# An antibody Fv against a Chloroflexota lipoyl-binding domain

The target is a lipoyl-binding domain-containing protein from Chloroflexota, possibly just one domain of it: MATLVFMPKLGTPVEEGVIRKWLVKEGERVARYQPIAEIAFAKVDSEVVAPATGVLLKHCYPQGANVAVGKPIALIGDEGEPIPEAC

The starting antibody Fv: VH: QVQLVQSGAEVRKPGASVTVSCKTSGYTFTDYYIVWVRQAPGQGLEWMGVIILASGVAYFAQKFKGRVTLTRDTSTSTVFMELSSLRSDDTAIYYCARLKVTFPRGKHLQYLDFWGQGTLVTVSS VL: DIVMTQSPLSLPVTPGEAASISCRSSQSLQFSEGINFLDWYLQKPGQSPQLLIYLASNRYTGVPHRFSGSGSGTEFTLKISRVEAEDVGVYYCMQDYDDPTFGQGTKVEIK

Here is the predicted structure of the unmutated complex.
Amino acid sequence: MATLVFMPKLGTPVEEGVIRKWLVKEGERVARYQPIAEIAFAKVDSEVVAPATGVLLKHCYPQGANVAVGKPIALIGDEGEPIPEAC
Amino acid sequence: QVQLVQSGAEVRKPGASVTVSCKTSGYTFTDYYIVWVRQAPGQGLEWMGVIILASGVAYFAQKFKGRVTLTRDTSTSTVFMELSSLRSDDTAIYYCARLKVTFPRGKHLQYLDFWGQGTLVTVSS
Amino acid sequence: DIVMTQSPLSLPVTPGEAASISCRSSQSLQFSEGINFLDWYLQKPGQSPQLLIYLASNRYTGVPHRFSGSGSGTEFTLKISRVEAEDVGVYYCMQDYDDPTFGQGTKVEIK
Repeated sequence: MATLVFMPKLGTPVEEGVIRKWLVKEGERVARYQPIAEIAFAKVDSEVVAPATGVLLKHCYPQGANVAVGKPIALIGDEGEPIPEAC
Repeated sequence: QVQLVQSGAEVRKPGASVTVSCKTSGYTFTDYYIVWVRQAPGQGLEWMGVIILASGVAYFAQKFKGRVTLTRDTSTSTVFMELSSLRSDDTAIYYCARLKVTFPRGKHLQYLDFWGQGTLVTVSS
Repeated sequence: DIVMTQSPLSLPVTPGEAASISCRSSQSLQFSEGINFLDWYLQKPGQSPQLLIYLASNRYTGVPHRFSGSGSGTEFTLKISRVEAEDVGVYYCMQDYDDPTFGQGTKVEIK
């Protein structure tokens, strides 16, 4: 079953973050905890890590996108697994 | 040298909440993650969740979602685990452990190399 | 969740004897060739767990060479070539491929 990766809440009142850089390409394998994106919330930079091991199936938004906290930003699953509509 | 020192034993009644702290020293706090694992008397080990110390983002075992909160205070290098709506089967020793995670080219490291001394939480009516 | 099954659950040994503990996972723990997210921990009586083996076969710093790990995919083994009195305790395998889960533990004791 595919795992959604969400834009995290970083303990600030800011409700949107920017995807500064994708660190893993679609189709590459990722290990749990591996950084997959660099993100920025106003003055705070951080990384999003893979919550599960699998294949990074999709970037839901391009580099540079401003994405609300709680929106899915990536999908991790098995190779060839169907991509759910939520992404 | 690396140390994880946990707060002392706690006794609670069912329905209450408890917070266990884990103070770290001997390394750069935000370079690692902290995992929480518990062990009921005479039982095995059960993973509860992980907190990424740089961001404060946490992930939880499905069994504990809605009841466990993980937070950290970077100024004191301390992690806090709060378990709410306690019931008698939450009686256990609670451990914090440091998760080493690195992804050098062609090599992946992830393991729990240093553990706190454990905190007994007793829930009794 | 990935289910981890250890055998045996109890392992009485004579000092100097070899011991072997197996761990089976309900799905593959292999991330890539040579990389399996399976660790072994020892919990000595009255102590916190301590790391022995990571990524199936790598000895953690300071762990005696009598401990070795092997296996891949769904089948893993911890071997102690010559058990010493200080090796008594409960041995756990743990997977960290997904949300971590532990085996039931194998209690090693001197008979």

The site comprises target R29, V30, S46, V49 and T53 in strands, and P8, L10, A31, R32, Y33, Q34, P35, P51 and A52 in loops. The heavy chain surrounds target Y33 and reaches P8, V49 and P51. The light chain covers target R29 through A31 and T53, and its D96 and D99 form salt bridges with target R32. Antibody numbering is sequential along each chain.

All structures and binding effects here are computed and would need confirming by experiment. Each mutant is built on and compared with the incumbent, the best design so far, initially the starting Fv.

## CDR-H3 and the light-chain loops

Heavy-chain F103Y + light-chain F31M is far inferior by the score. In CDR-H3, F103 lies across target A31, Y33, Q34 and P35; tyrosine hydrogen-bonds to the Q34 backbone but loses A31 and Y33. In CDR-L1, methionine keeps F31's backbone hydrogen bond to target R29 but loses T53. Reduced nonpolar coverage may outweigh the new bond.

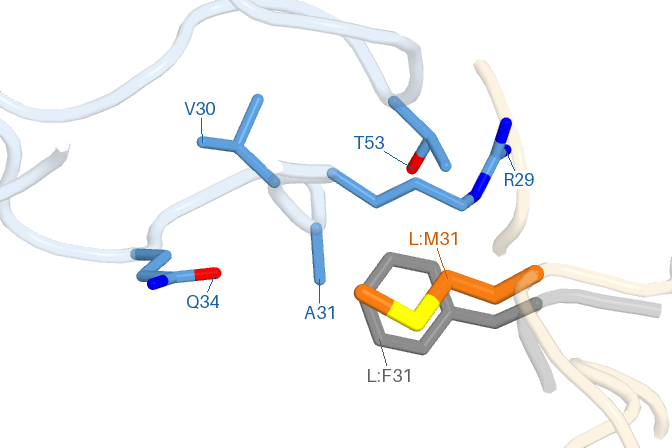
Light-chain F31M near target R29, V30, A31 and T53, with the old side chain gray, the new one orange and target residues blue. Each close-up shows one of several predicted models, with close polar atoms joined by dashes; the text counts only contacts that most of the models share.

With heavy-chain Y59F + F103I, predicted binding is essentially unchanged. F59 in CDR-H2 adds target V49 to the existing P51 contact, while heavy-chain I52 loses V49. I103 holds target Y33, Q34 and P35 but misses A31. Gains and losses may cancel.

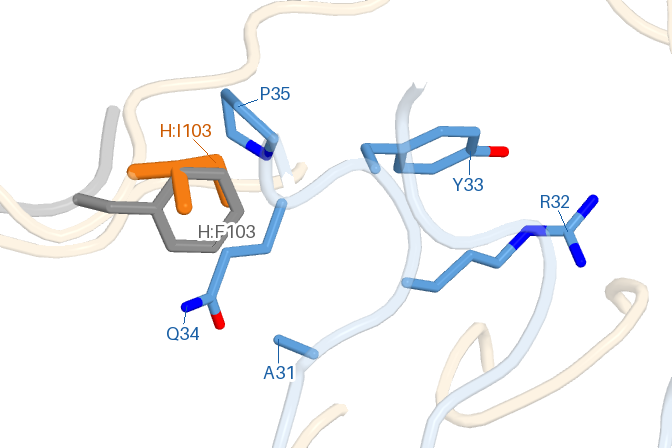
Heavy-chain F103I beside target A31, Y33, Q34 and P35.

Light-chain D98S + D99N, in CDR-L3, is computed to be neutral. Position 98 only grazes the target either way, and N99 replaces the salt bridge to target R32 with a hydrogen bond. The charge at 99 appears dispensable.

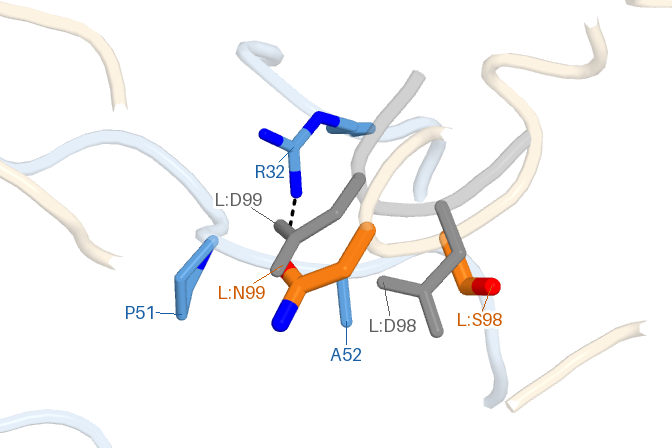
Light-chain D98S and D99N near target R32, P51 and A52.

Light-chain F37N + Y97F underperforms badly in silico. The smaller, polar N37 in CDR-L1 gives up target A31. F97 in CDR-L3 still holds target T53 but, lacking a hydroxyl, loses the hydrogen bond to R29. Either loss could be responsible.

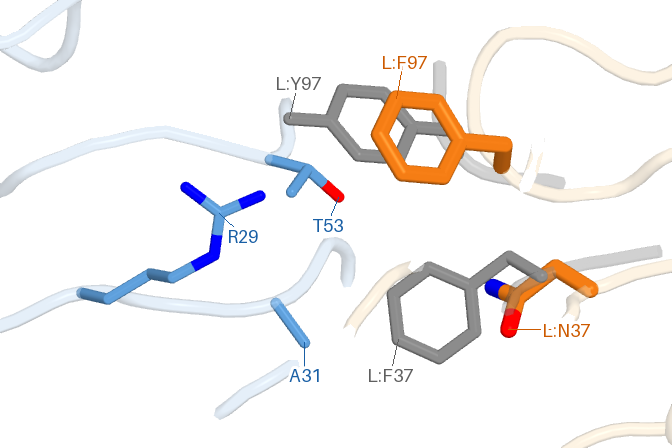
Light-chain F37N and Y97F with target R29, A31 and T53.

Heavy-chain L99I + light-chain F37Y is expected to be a weaker binder. I99 in CDR-H3 still meets target Y33, and Y37 still meets target A31, so the contacts do not explain the decline.

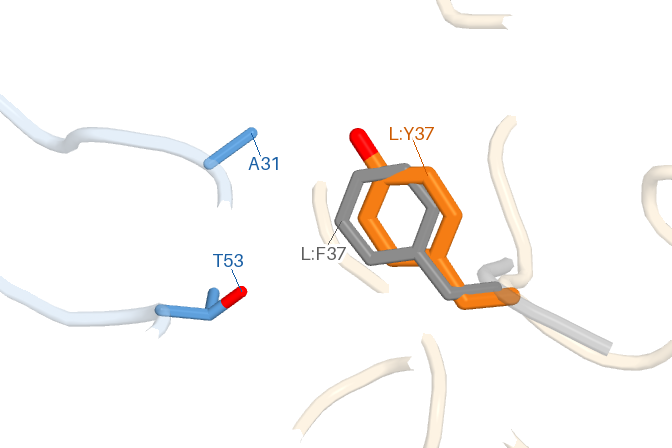
Light-chain F37Y beside target A31 and T53.

Predicted binding is reduced for heavy-chain F103Y + light-chain F37Q. Y103 again trades target A31 and Y33 for a hydrogen bond to the Q34 backbone, and Q37 only brushes A31. Both mutations withdraw a ring from that alanine's methyl group, a plausible cost.

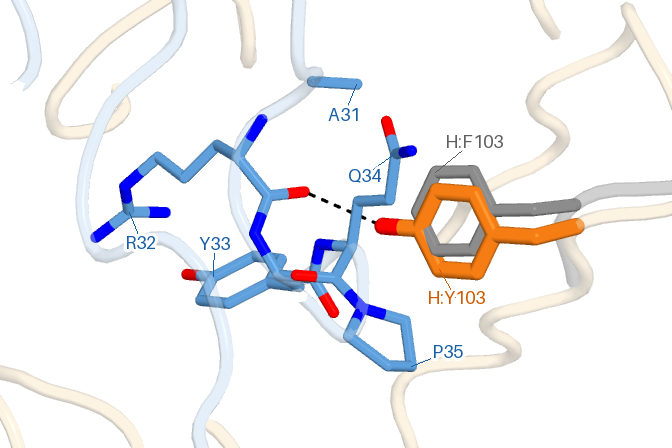
Heavy-chain F103Y beside target A31, Y33, Q34 and P35.

Heavy-chain F103W + light-chain D99S performs on a par with the incumbent in silico. Tryptophan preserves the phenylalanine's contacts and hydrogen-bonds to the target Y33 backbone, although heavy-chain V50 and I52 slip off the target. S99 forfeits the salt bridge to target R32, again suggesting it can be spared.

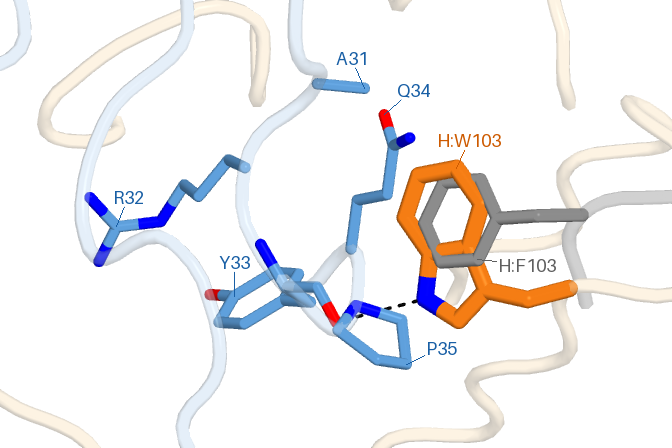
Heavy-chain F103W against target A31, Y33, Q34 and P35.

Heavy-chain V101F + Q110E, both in CDR-H3, is computed to be strongly unfavorable. F101 touches target Y33 as valine did, and E110, like glutamine, only skims the site, making no salt bridge with target R32. Crowding or an unpaired charge is possible, but the contacts offer no clear cause.

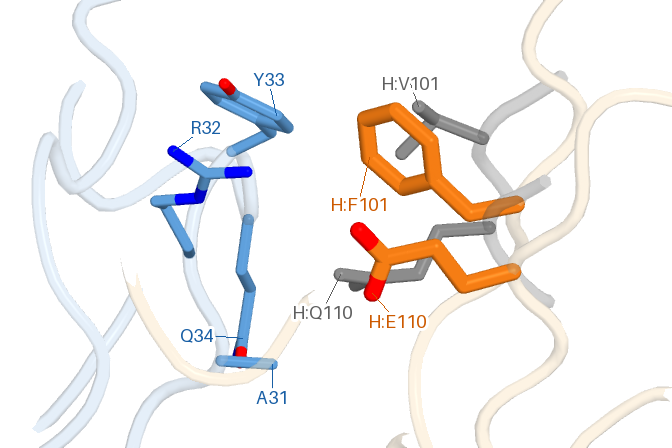
Heavy-chain V101F and Q110E near target A31, R32 and Y33.

Light-chain F31I + D98T is inferior by the score. I31 keeps the backbone hydrogen bond to target R29 but loses V30, while T98 gains a backbone hydrogen bond to target R32. Like methionine, isoleucine covers only part of the phenylalanine's footprint, which may explain the result.

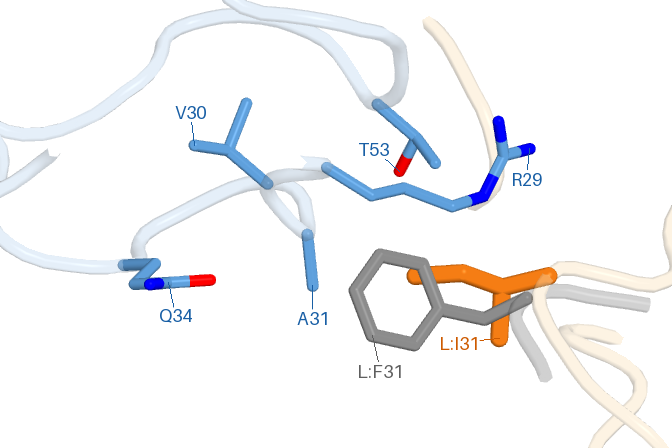
Light-chain F31I beside target R29, V30, A31 and T53.

## Around target Y33 and its neighbors

For heavy-chain I52F + light-chain D96S, predicted binding is sharply reduced. F52 in CDR-H2 keeps target V49 and reaches target Y33, while heavy-chain Y33 loses its contact with that tyrosine. S96 in CDR-L3 drops the salt bridge to target R32. Displacement by the larger ring and the lost charge pair are both candidate causes.

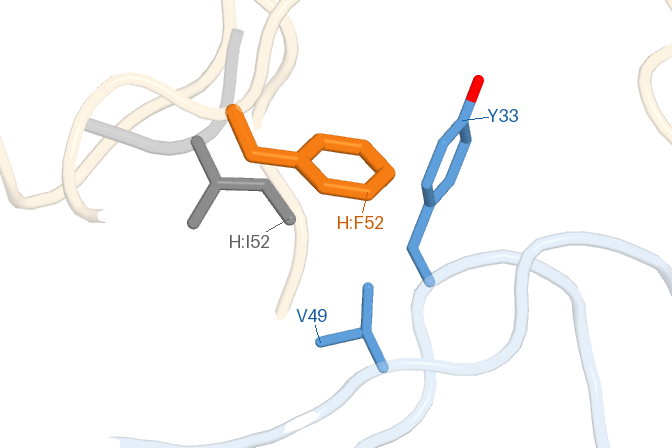
Heavy-chain I52F with target Y33 and V49.

Heavy-chain Y33F + light-chain F31P is expected to be a much weaker binder. F33 in CDR-H1 stays against target Y33. P31, with no backbone NH to donate, loses the hydrogen bond to target R29 and nearly all its packing. Light-chain F37 also leaves target A31, and Y97 loses its bond to R29, so the proline probably disrupts the surrounding patch.

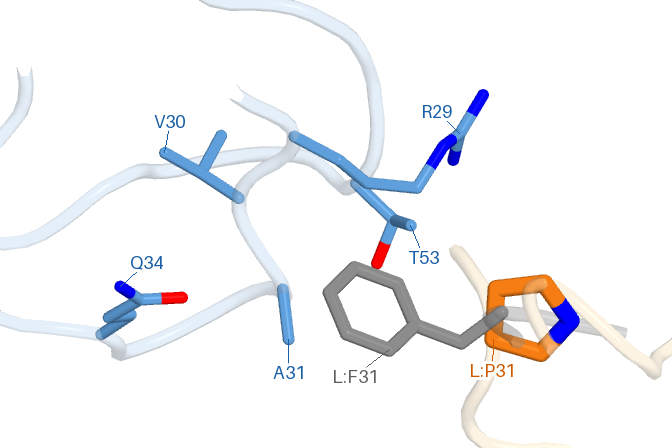
Light-chain F31P near target R29, V30, A31 and T53.

Heavy-chain L99A + F103V falls far below the incumbent in silico. A99 no longer reaches target Y33, V103 retains only a glancing contact with target P35, and heavy-chain V101 loses Y33 as well. Neighbors pick up contacts, but these shortened side chains likely leave the target loop poorly covered.

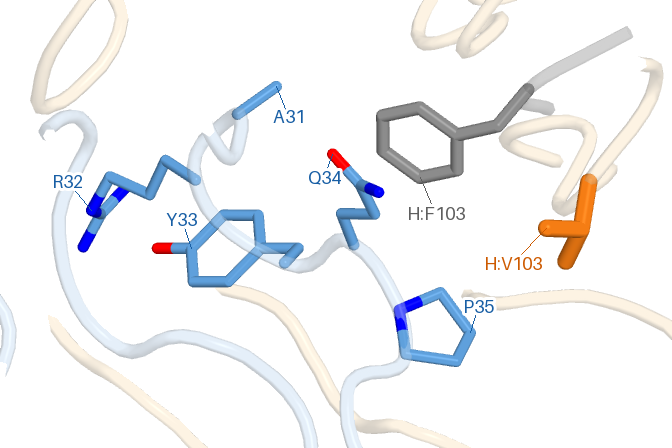
Heavy-chain F103V near target A31, Y33, Q34 and P35.

Heavy-chain P104T + Q110K is superior by the score and becomes the incumbent. Position 104 in CDR-H3 has no lasting target contact before or after. K110 rests against target Y33, which glutamine only grazed. Lysine's long chain and positive charge can suit an aromatic ring, though removing the proline could also help by changing the loop's flexibility.

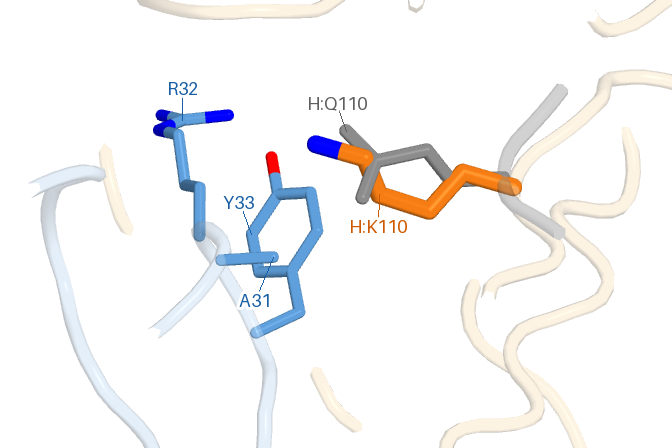
Heavy-chain Q110K beside target A31, R32 and Y33.

## CDR-H2 and the rim of the site

Predicted binding is improved by heavy-chain Y59F + light-chain D99E, and both mutations are carried forward alongside heavy-chain P104T + Q110K. F59 again spans target V49 and P51, a nonpolar patch suited to a plain phenyl ring. E99 keeps the charge but loses the salt bridge to target R32. Better packing is a plausible explanation, although Y59F gave no net gain when paired with F103I.

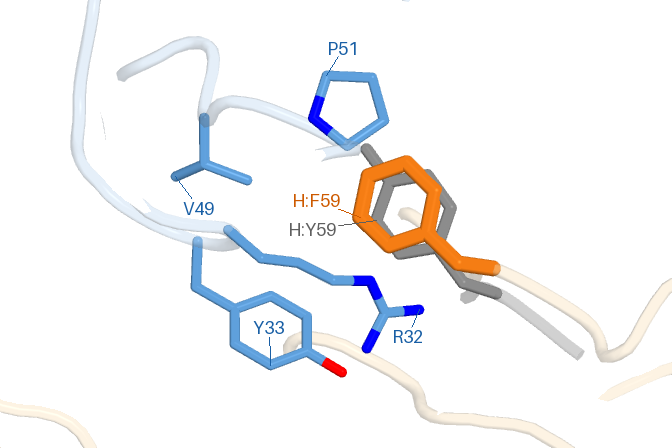
Heavy-chain Y59F with target V49 and P51.

Heavy-chain L99F + H108Y leaves predicted binding about level. F99 meets target Y33 as leucine did, and Y108 in CDR-H3 firms up the histidine's faint contact with target A31. The extra bulk appears tolerated, but neither mutation is kept.

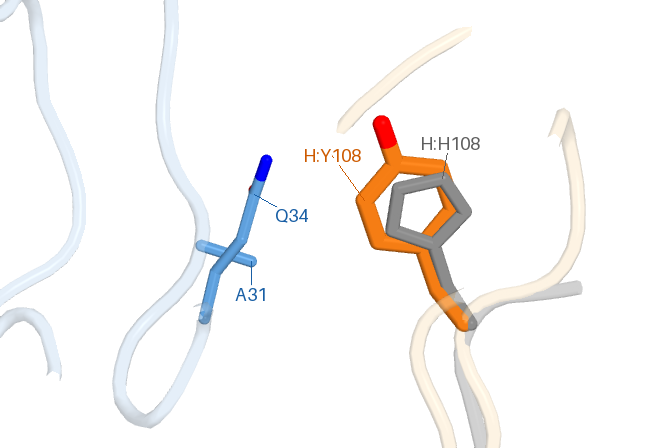
Heavy-chain H108Y near target A31 and Q34.

Heavy-chain F59D + light-chain D98Y is computed to be unfavorable. D59 forms a salt bridge with target R32 but abandons V49 and P51, while Y98 remains peripheral. An exposed charge pair may be poor compensation for covering that nonpolar patch.

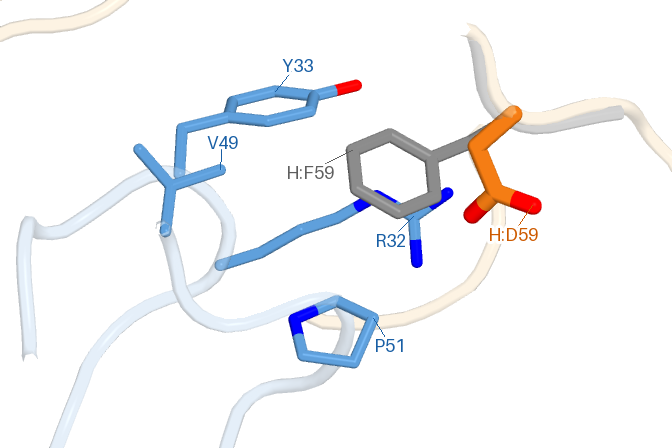
Heavy-chain F59D among target R32, V49 and P51.

Heavy-chain H108Y + light-chain Q30R is comparable to the incumbent by the score. Y108 again settles against target A31, and R30 in CDR-L1 just reaches target R29, where glutamine had no stable contact. Added contact at this edge seems to bring little.

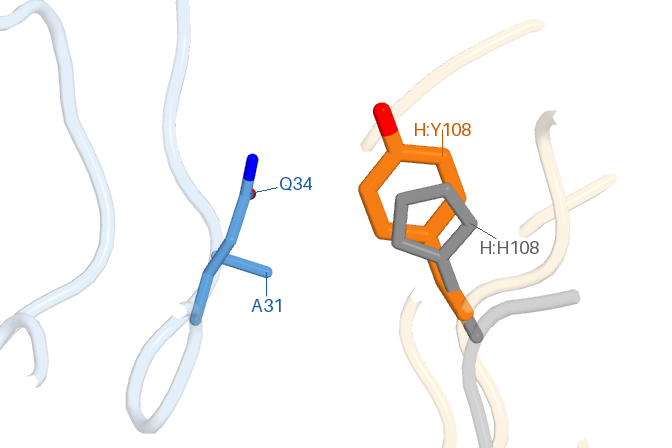
Heavy-chain H108Y beside target A31 and Q34.

Heavy-chain Y33W + F59Y underperforms in silico. W33 adds target V49 to its contact with target Y33, Y59 retains V49 and P51, and heavy-chain K110 gains a hydrogen bond to the target R32 backbone. These contacts do not account for the decline, though it is consistent with a preference for phenylalanine at 59.

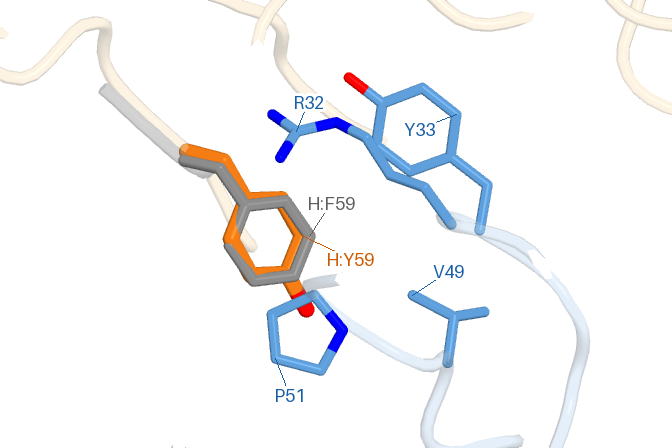
Heavy-chain F59Y with target V49 and P51.

## What the target wants

The best design overall carries heavy-chain Y59F + P104T + Q110K and light-chain D99E. Its interface is confidently modelled, and it is expected to be a much stronger binder than the starting Fv.

Final sequence: VH: QVQLVQSGAEVRKPGASVTVSCKTSGYTFTDYYIVWVRQAPGQGLEWMGVIILASGVAFFAQKFKGRVTLTRDTSTSTVFMELSSLRSDDTAIYYCARLKVTFTRGKHLKYLDFWGQGTLVTVSS VL: DIVMTQSPLSLPVTPGEAASISCRSSQSLQFSEGINFLDWYLQKPGQSPQLLIYLASNRYTGVPHRFSGSGSGTEFTLKISRVEAEDVGVYYCMQDYDEPTFGQGTKVEIK

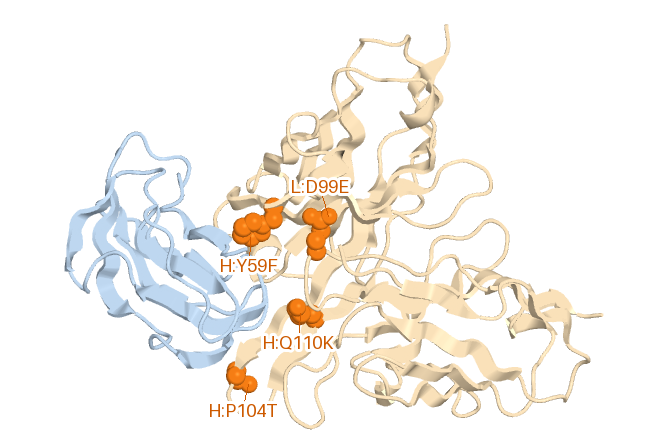
The final complex, with the target pale blue, the binder pale orange and side chains that differ from the start as orange spheres.

The predictions favor a largely nonpolar enclosure of target Y33, supplied by heavy-chain Y33, V50, L99 and F103, with lysine at 110 alongside. Heavy-chain 99 and 103 appear to need substantial hydrophobic side chains: leucine or phenylalanine at 99, and phenylalanine, tryptophan or perhaps isoleucine at 103. Target V49 and P51 are best served by heavy-chain I52 and F59.

On the light chain, the predictions favor F31 and F37 over the patch around target A31, and Y97 hydrogen-bonded to target R29 and T53. Salt bridges to target R32 look less important: light-chain 99 tolerates neutral residues, and the final model shows no such bridge, even from the retained D96.

Because the mutations come in pairs, individual preferences remain inferences. The computed results argue against shrinking heavy-chain 99 and 103 together, enlarging heavy-chain 33, 52 or 101, placing acids at heavy-chain 59 or 110, and replacing light-chain F31 or F37, especially with proline at 31. Above all, they discourage trading nonpolar coverage for an isolated hydrogen bond or salt bridge.